# Side-chain requirements for a minibinder against a Leptospira DUF5615 protein

The surface covered by the binder spanned the exposed edge of a β-sheet, the helices on either side of it and the C-terminal tail of the target, a DUF5615 domain-containing protein from Leptospira. It combined aromatic and aliphatic patches with a cluster of basic side chains. The 70-residue minibinder paired a short strand with the sheet edge and laid its second helix across the adjoining face. All structures and binding outcomes described here were predicted by computation, and none was measured.

Target sequence: MQVKILADENVDFRIIQKLRESGFTVQSVLEDFRSYGDFEILQIAKKSNSILLTLDKDFGEWVFAHKEDPIGIVLLRYHPKEFQEITNTLFKFLDQHGAKLYGKFAVLTVSKVRVREIHL

Starting binder sequence: QNYRVEFGFANPELLAEYNATRARGNAVVAELRRQGASESAVRKALFFFERLLFKVIMAEFDQDEAAENQ

Backbone model:
Amino acid sequence: MQVKILADENVDFRIIQKLRESGFTVQSVLEDFRSYGDFEILQIAKKSNSILLTLDKDFGEWVFAHKEDPIGIVLLRYHPKEFQEITNTLFKFLDQHGAKLYGKFAVLTVSKVRVREIHL
Amino acid sequence: QNYRVEFGFANPELLAEYNATRARGNAVVAELRRQGASESAVRKALFFFERLLFKVIMAEFDQDEAAENQ
């Protein structure tokens, strides 16, 4: 079974579409929770056991520093010209490692993913 | 297309900085609790040190980006 993903408003919708086509359950903040603040989005991800997908380092820092029940976070870092590469890397990473990301913080680039525990 | 998954730090200087920062944070929190500090004060200290730890983590990614641009 594929993991659940909550995509922040800064995630390119084409990435969301490709993940959905590949069988991932992806909920979009832009589609469903556009007016929600960071705390509400965190609670949604926790309640649904979703991996939070974002490009916003400051949101990642905020989630990392808050000590409620840990969730999994994937921070994407890529240049616009790398769109196809980052999408492929993200799919492979989530397929191979997604179930193990709860309580972890991952930063994903086209060639590398670094994963850290979120310590409480 | 090849990519690598790395758990933990690859840069030993950043790992040492991370561990030292965590140890200092733990010591500060332990001392605050021993002194009877409020839970609000303890949470503020925890938040401060967690943000420092996050910056050490992101420094390794910033090094990766710099290397890729060379």
């Amino acid at each position: 079974m594929q993991v659940k993903i909550l995509a922040d408003e800064n995630v390119d919708f084409r990435i969301i579409q490709k993940l959905r086509e590949s069988g991932f359950t992806v909920q979009s903040v832009l589609e469903d929770f556009r007016s929600y603040g960071d705390f509400e989005i965190l609670q949604i991800a926790k309640k649904s056991n979703s991996i939070l997908l974002t490009l916003d380092k400051d949101f990642g820092e905020w989630v990392f520093a808050h000590k409620e029940d840990p969730i999994g976070i994937v921070l994407l870092r890529y240049h616009p010209k790398e769109f196809q590469e980052i999408t492929n890397t993200l799919f492979k990473f989530l397929d191979q490692h997604g179930a193990k990301l709860y309580g972890k913080f991952a930063v994903l680039t086209v060639s590398k993913v670094r994963v850290r525990e979120i310590h409480l | 297309q090849n990519y690598r998954v790395e758990f933990g730090f690859a840069n030993p200087e950043l790992l040492a900085e991370y561990n030292a920062t965590r140890a200092r944070g733990n010591a500060v929190v332990a001392e605050l609790r021993r002194q009877g500090a409020s839970e609000s004060a303890v949470r503020k200290a925890l938040f401060f040190f967690e943000r420092l730890l996050f910056k050490v983590i992101m420094a390794e990614f910033d090094q990766d980006e710099a290397a890729e641009n060379q």

Each design was compared with the current lead, initially the starting binder. Mutations always refer to the binder.

## The paired strand and the helical rim

With R4L/F47M included, the binder was predicted to track the current lead closely. L4 kept the main-chain hydrogen bonds to target S111 and V113, which require no particular side chain. M47 only grazed target A65 and H66, where the phenylalanine had rested, suggesting that the ring contributed little.

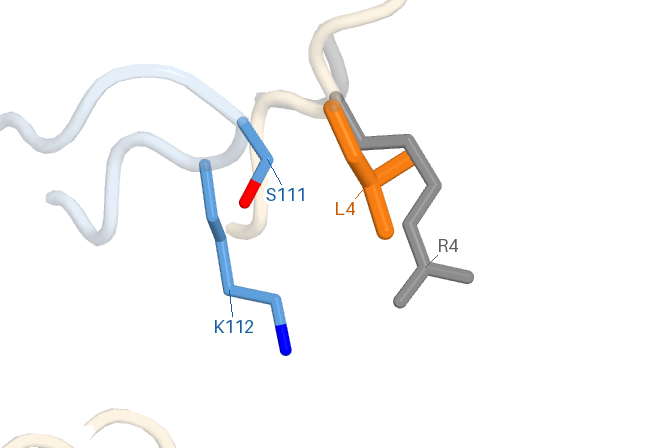
R4L beside target S111 and K112, with the old side chain in gray, the new one in orange and target residues in blue. Dashes in these pictures mark polar contacts in a single prediction; some don't hold up in repeat predictions, and the text doesn't count them.

Binding was modelled for Y3F/D64E, which neither helped nor hurt. Without the hydroxyl, F3 lost the hydrogen bonds to target Q96 and the F93 backbone, but its ring stayed against T89, K92, F93, S111 and V113. The longer E64 preserved the salt bridges to target K112 and R114.

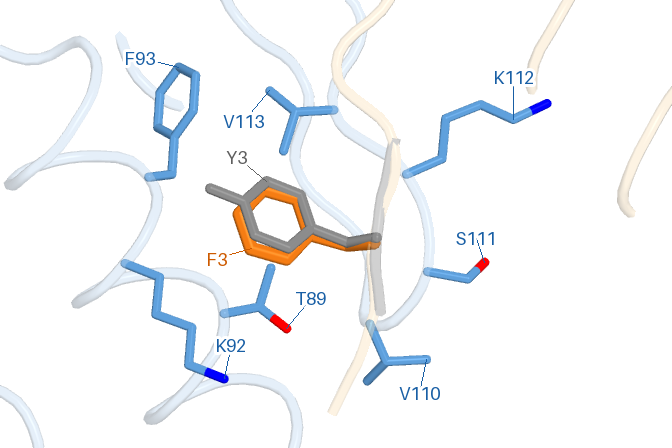
Y3F among target T89, K92, F93, S111 and V113.

Following F9I/F47L, the complex was predicted to be about equally stable. Binder residue 9 skimmed target R116 in either form, and L47 took over the ring's contacts with target A65 and H66. Aliphatic side chains apparently served as well as aromatic ones at these positions.

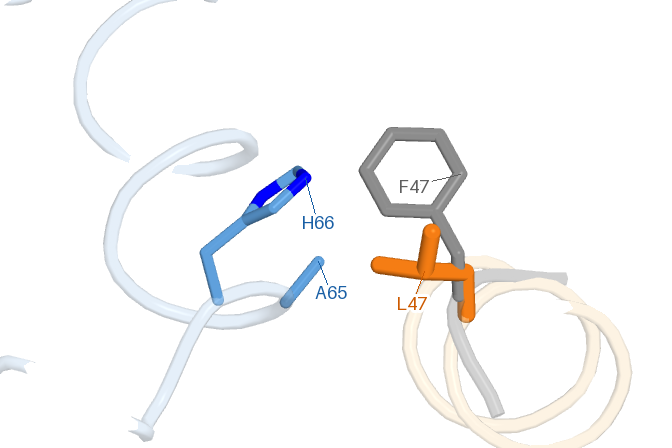
F47L beside target A65 and H66.

As a variant of the current lead, E6N/R51A was computed to be a similarly effective binder. It gave up the salt bridges from binder E6 to target R114 and from binder R51 to target E61, while N6 maintained backbone pairing with target V113 and V115. Either those bridges were dispensable, or new hydrogen bonds from binder Y18 and R22 to the target's C-terminal backbone compensated.

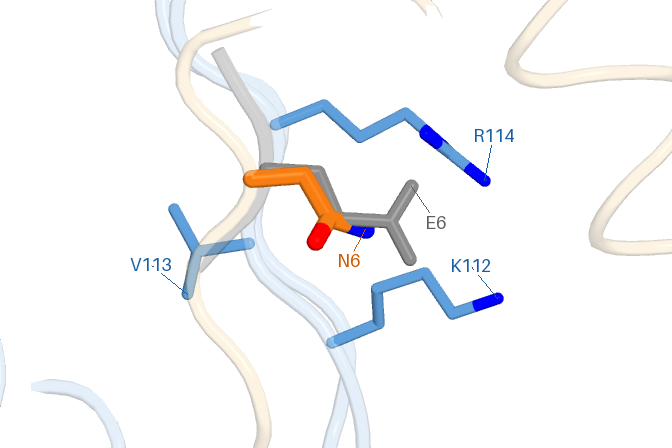
E6N alongside target K112, V113 and R114.

## The basic face of the sheet

When R22K/D64E was applied, predicted binding stayed flat, and the starting binder remained the lead. Binder R22 had lain at the fringe of target H119, and binder D64 had bridged target K112 and R114. Both mutations conserved charge, but the variant could not be placed reliably on the target, so its contacts offered no explanation.

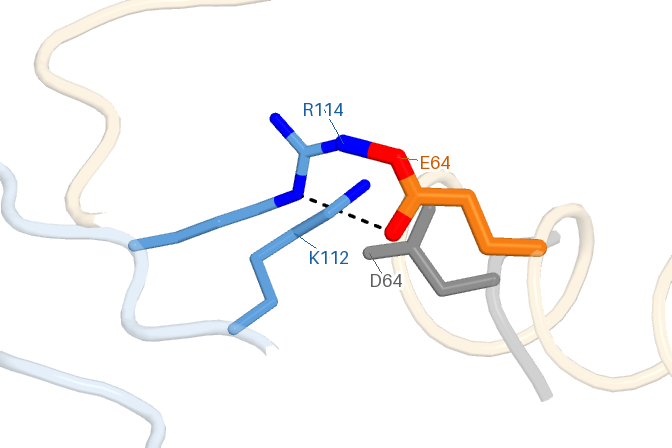
D64E with target K112 and R114.

With F61Q included, the binder was predicted to outbind the current lead by a large margin. The phenylalanine had touched target V107 and R114, whereas the glutamine kept only V107. Target R77, R114 and R116 surround this site, so a flexible, neutral amide plausibly suited it better than a bulky ring. Elsewhere, the backbone hydrogen bond of binder G8 moved from target R116 to R114, and binder E60 lost its bridge to R114. F61Q was carried forward.

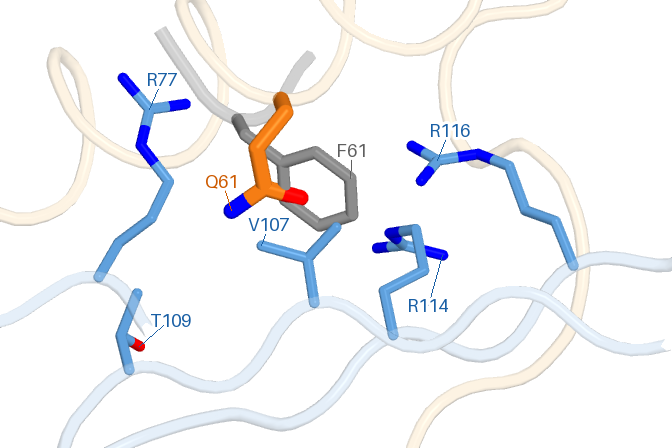
F61Q amid target R77, V107, T109, R114 and R116.

## The flanking helices and the sheet edge

Binding was evaluated for Y3L/E50R, which helped in the prediction. The smaller L3 settled against target K92 and F93, giving up the tyrosine's wider contacts. R50 stayed on target F64 and A65 but exchanged a salt bridge with K67 for hydrogen bonds to the target backbone at A65, K67 and L120. Binder Y18 also gained hydrogen bonds to target E117 and H119.

Arginine is well suited to binding backbone carbonyls, which may have outweighed its proximity to the positive charge of target K67. Neither mutation was tested alone, and both joined F61Q in the current lead.

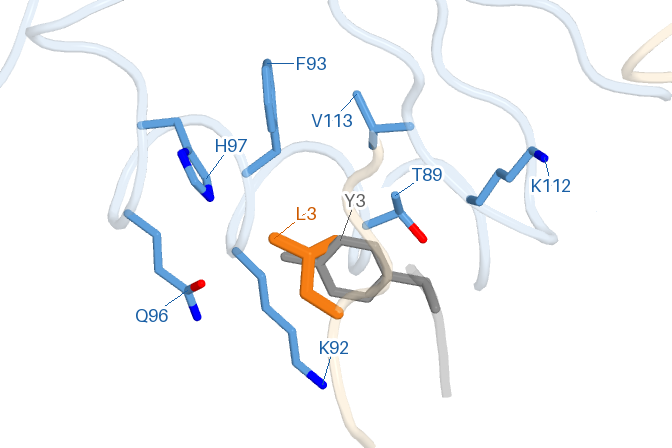
Y3L near target T89, K92, F93, Q96 and H97.

Following E6K/Q61R, the modelled complex was far less stable. K6 retained the strand pairing but lost the glutamate's salt bridges to target K112 and R114. R61 still touched target V107, but it lacked the hydrogen bond that Q61 made to target R116 in the lead, and it sat close to target R77. Adding positive charge to an already basic surface was the likely cost.

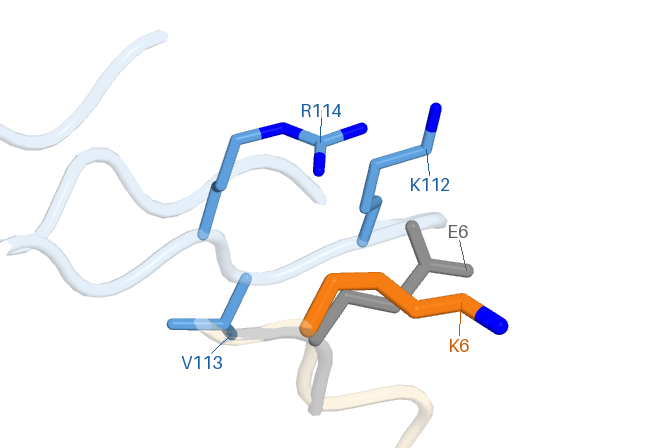
E6K opposite target K112, V113 and R114.

As a variant of the current lead, E6K/F7Y was predicted to bind about equally well. K6 again forfeited its salt bridges, while Y7 stayed on target V115, reached K104 and formed a hydrogen bond to H97. Unless the tyrosine masked a penalty, lysine was tolerated at position 6, which pointed to Q61R as the main liability in the preceding design.

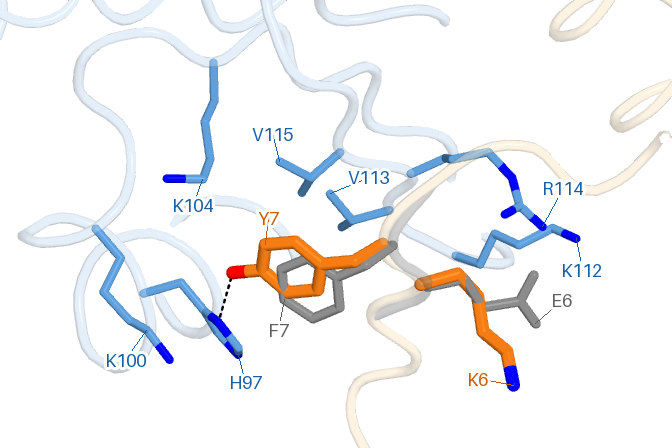
E6K/F7Y with target H97, K104, K112, R114 and V115.

## The C-terminal tail and the adjoining loop

When Y18G/D64E was applied, computed binding stayed level. G18 lost the tyrosine's hydrogen bonds to target E117 and H119, but binder R22 took up bonds to the backbone of the same residues. E64 added target R116 to its existing salt-bridge partners, K112 and R114. These gains may have offset the missing tyrosine.

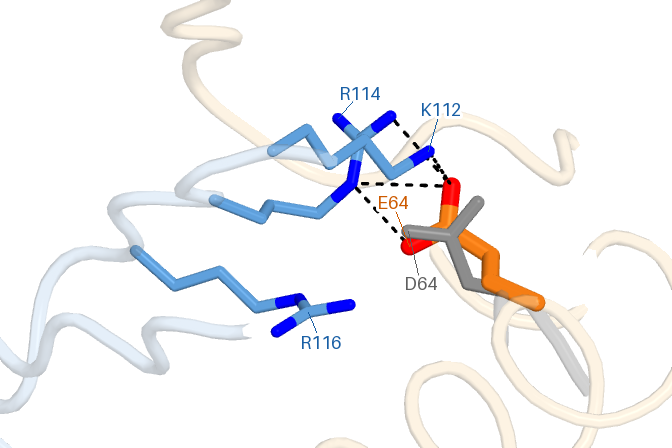
D64E near target K112, R114 and R116.

With R50D included, the binder was expected to underperform the current lead. The aspartate remained against target F64 and A65 and formed a salt bridge with K67, but the hydrogen bonds to the target backbone at A65, K67 and L120 disappeared. So did those from binder Y18 to target E117 and H119. This single mutation suggested that reach and hydrogen-bond donation mattered more at position 50 than complementing the nearby lysine.

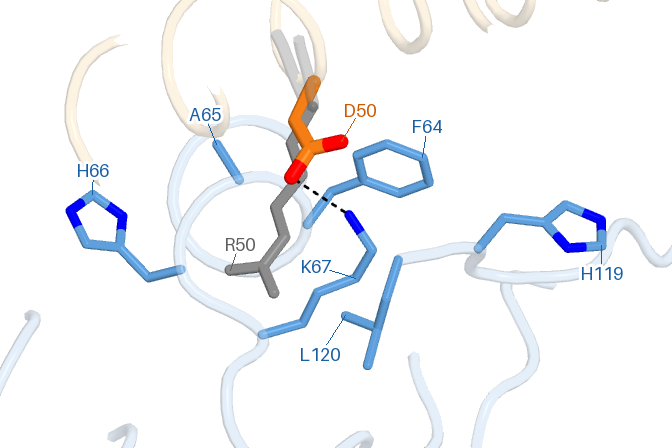
R50D among target F64, A65, H66, K67, H119 and L120.

## The margins of the basic cluster

Binding was modelled for F9I/E65T, which hurt it. I9 largely withdrew from target R116. T65 made no lasting contact, whereas the glutamate had lain against target R77 and T109 and formed a salt bridge with R77. Because F9I had been tolerated in an earlier pair, the loss of that bridge was the likelier cause, although E65T was not isolated.

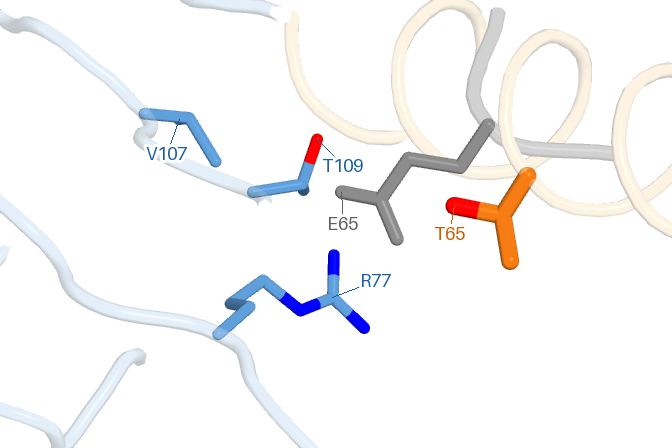
E65T beside target R77, V107 and T109.

Following G8E, the complex was predicted to be less stable. The glycine backbone had bonded to target R114 and to the main chain of V115, whereas E8 bonded only to R116, again through its backbone. Neighbouring binder F9 also lost its contact with target R116. Glycine probably allowed a close approach at the end of the strand, and the added acid found no salt bridge in return.

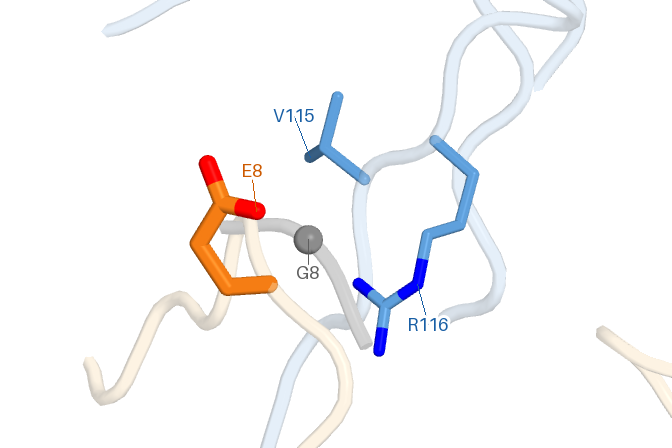
G8E next to target V115 and R116.

As a variant of the current lead, R4E/E60D was an equally effective binder in the prediction. E4 kept the backbone pairing with target V113 and shed both the contact and the like-charge pairing with K112. D60 retained the salt bridge to target R116 and nestled against that residue. Relieving the apparent repulsion at position 4 thus brought no evident benefit in this pair.

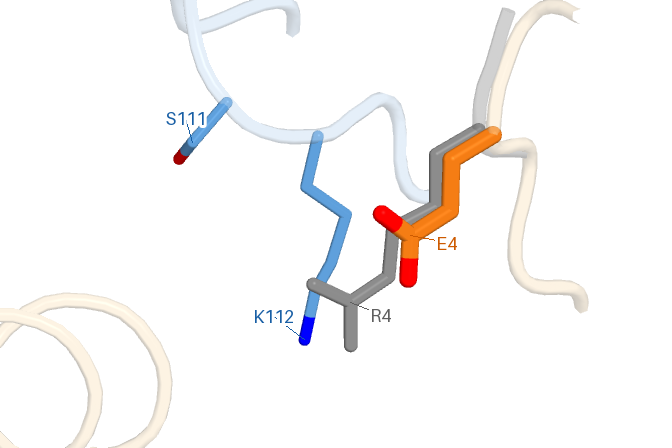
R4E beside target S111 and K112.

## The centre of the sheet face

When R22L/Q61D was applied, predicted binding went down. L22 kept the contact with target H119 and extended it to L120. D61 stayed on target V107 and replaced the hydrogen bond to R116 with a salt bridge. These contacts looked favourable and did not by themselves explain the decline. One possibility was that partly burying a carboxylate, among the binder's other acids, cost more than the bridge returned.

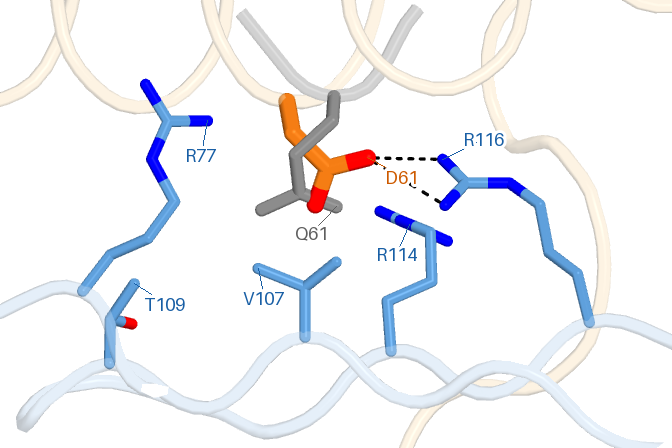
Q61D amid target R77, V107, T109, R114 and R116.

With E6G/Q61V included, the binder was predicted to fall short of the current lead. G6 preserved the strand pairing but lost the salt bridges to target K112 and R114, and V61 touched target V107 without bonding to R116. Binder G8 also lost its hydrogen bonds to target R114 and V115. A more flexible strand, the missing amide or both could have been responsible.

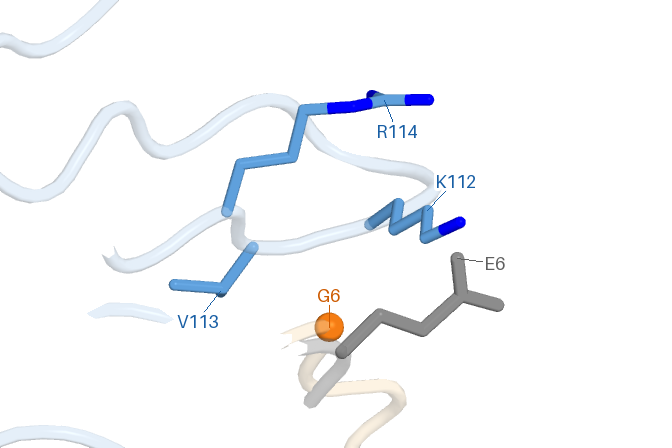
E6G alongside target K112, V113 and R114.

## The periphery of the binder helices

Binding was computed for R22L alone, which neither helped nor hurt. The leucine again added target L120 to the arginine's contact with H119, while binder Y18 lost its bond to the backbone of target E117. This neutral result implicated the aspartate at position 61 in the decline of R22L/Q61D.

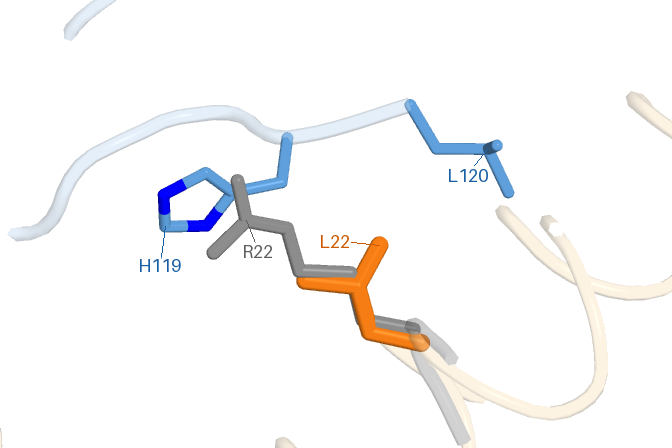
R22L beside target H119 and L120.

Following F47E/E60D, the predicted complex was more stable. E47 kept the contact with target H66 but released A65, and binder R51 came to rest against target E61 and A65. D60 again lay against target R116 with its salt bridge intact. Since E60D had been neutral alongside R4E, a polar residue at the rim position 47 may have made the difference, but neither mutation was isolated. Both were carried forward.

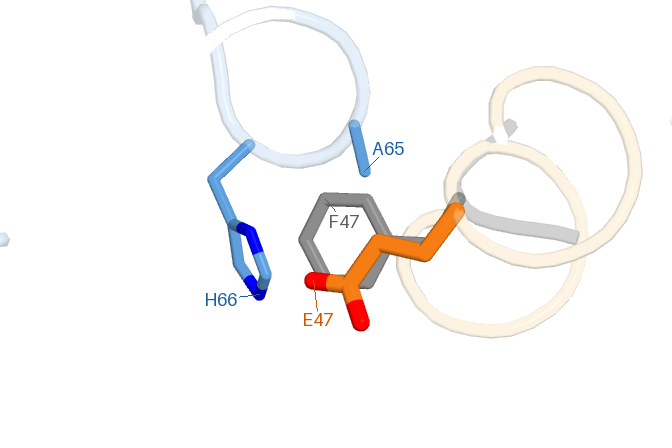
F47E next to target A65 and H66.

As a variant of this lead, E17M was predicted to be an equally effective binder and was not retained. Neither glutamate nor methionine at this position in the first helix made persistent contact with the target, consistent with a site outside the interface.

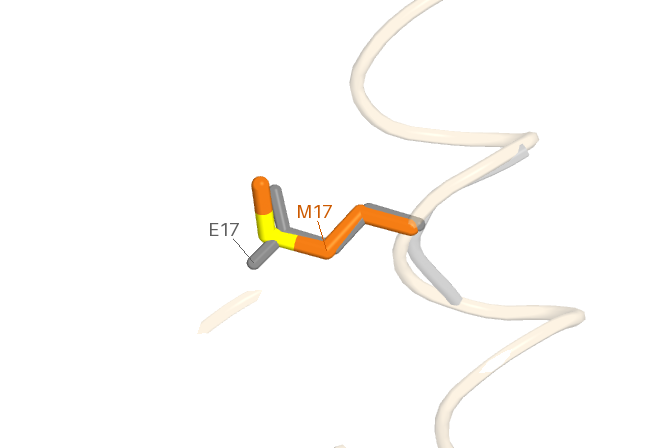
E17M, with no target residue near enough to be drawn.

## The interface as a whole

The best design overall was Y3L/F47E/E50R/E60D/F61Q. It was predicted to bind far better than the starting binder, and its interface was modelled with confidence.

Final binder sequence: QNLRVEFGFANPELLAEYNATRARGNAVVAELRRQGASESAVRKALEFFRRLLFKVIMADQDQDEAAENQ

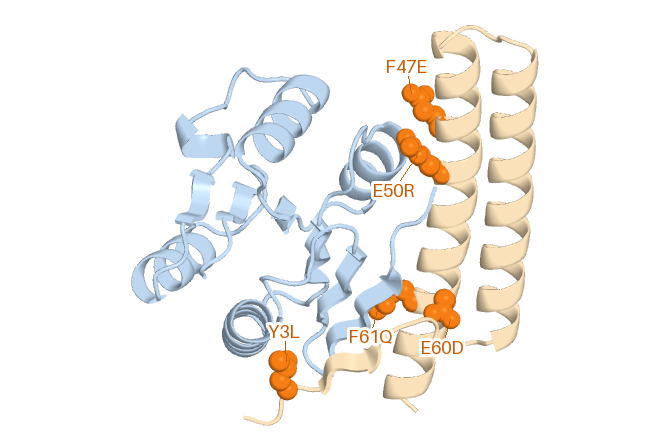
The final complex, with the target in pale blue, the binder in pale orange and the side chains that differ from the start as orange spheres.

The predictions favoured a binder that paired its strand with target V113 and V115 and ended that strand with G8. Hydrophobic side chains lay on either side: binder L3 and V5 against target F93, and binder F54, I57 and M58 over the patch around target F64 and F105. Apart from position 3, these were never varied, so their role was inferred from contacts alone.

The clearest preference was for a neutral, polar glutamine at binder position 61, beside target V107 and the surrounding arginines. Around it, the favoured design placed acids at positions 60, 62, 64, 65 and 68 to meet target R77, K112, R114 and R116. Position 50 was best served by an arginine able to reach the target backbone, and glutamate at 47 was favoured in combination with aspartate at 60. Binder positions 4, 17 and 22 accepted quite different side chains.

The predictions argued against phenylalanine at position 61, and probably against a charge of either sign there. They also disfavoured aspartate at 50, glutamate in place of G8 and, less certainly, removal of the acid at 65 or the pairing of glycine at 6 with valine at 61. Opposite charge alone was a poor guide on this surface, where the models favoured preserving backbone hydrogen bonds and ringing an uncharged position 61 with acids.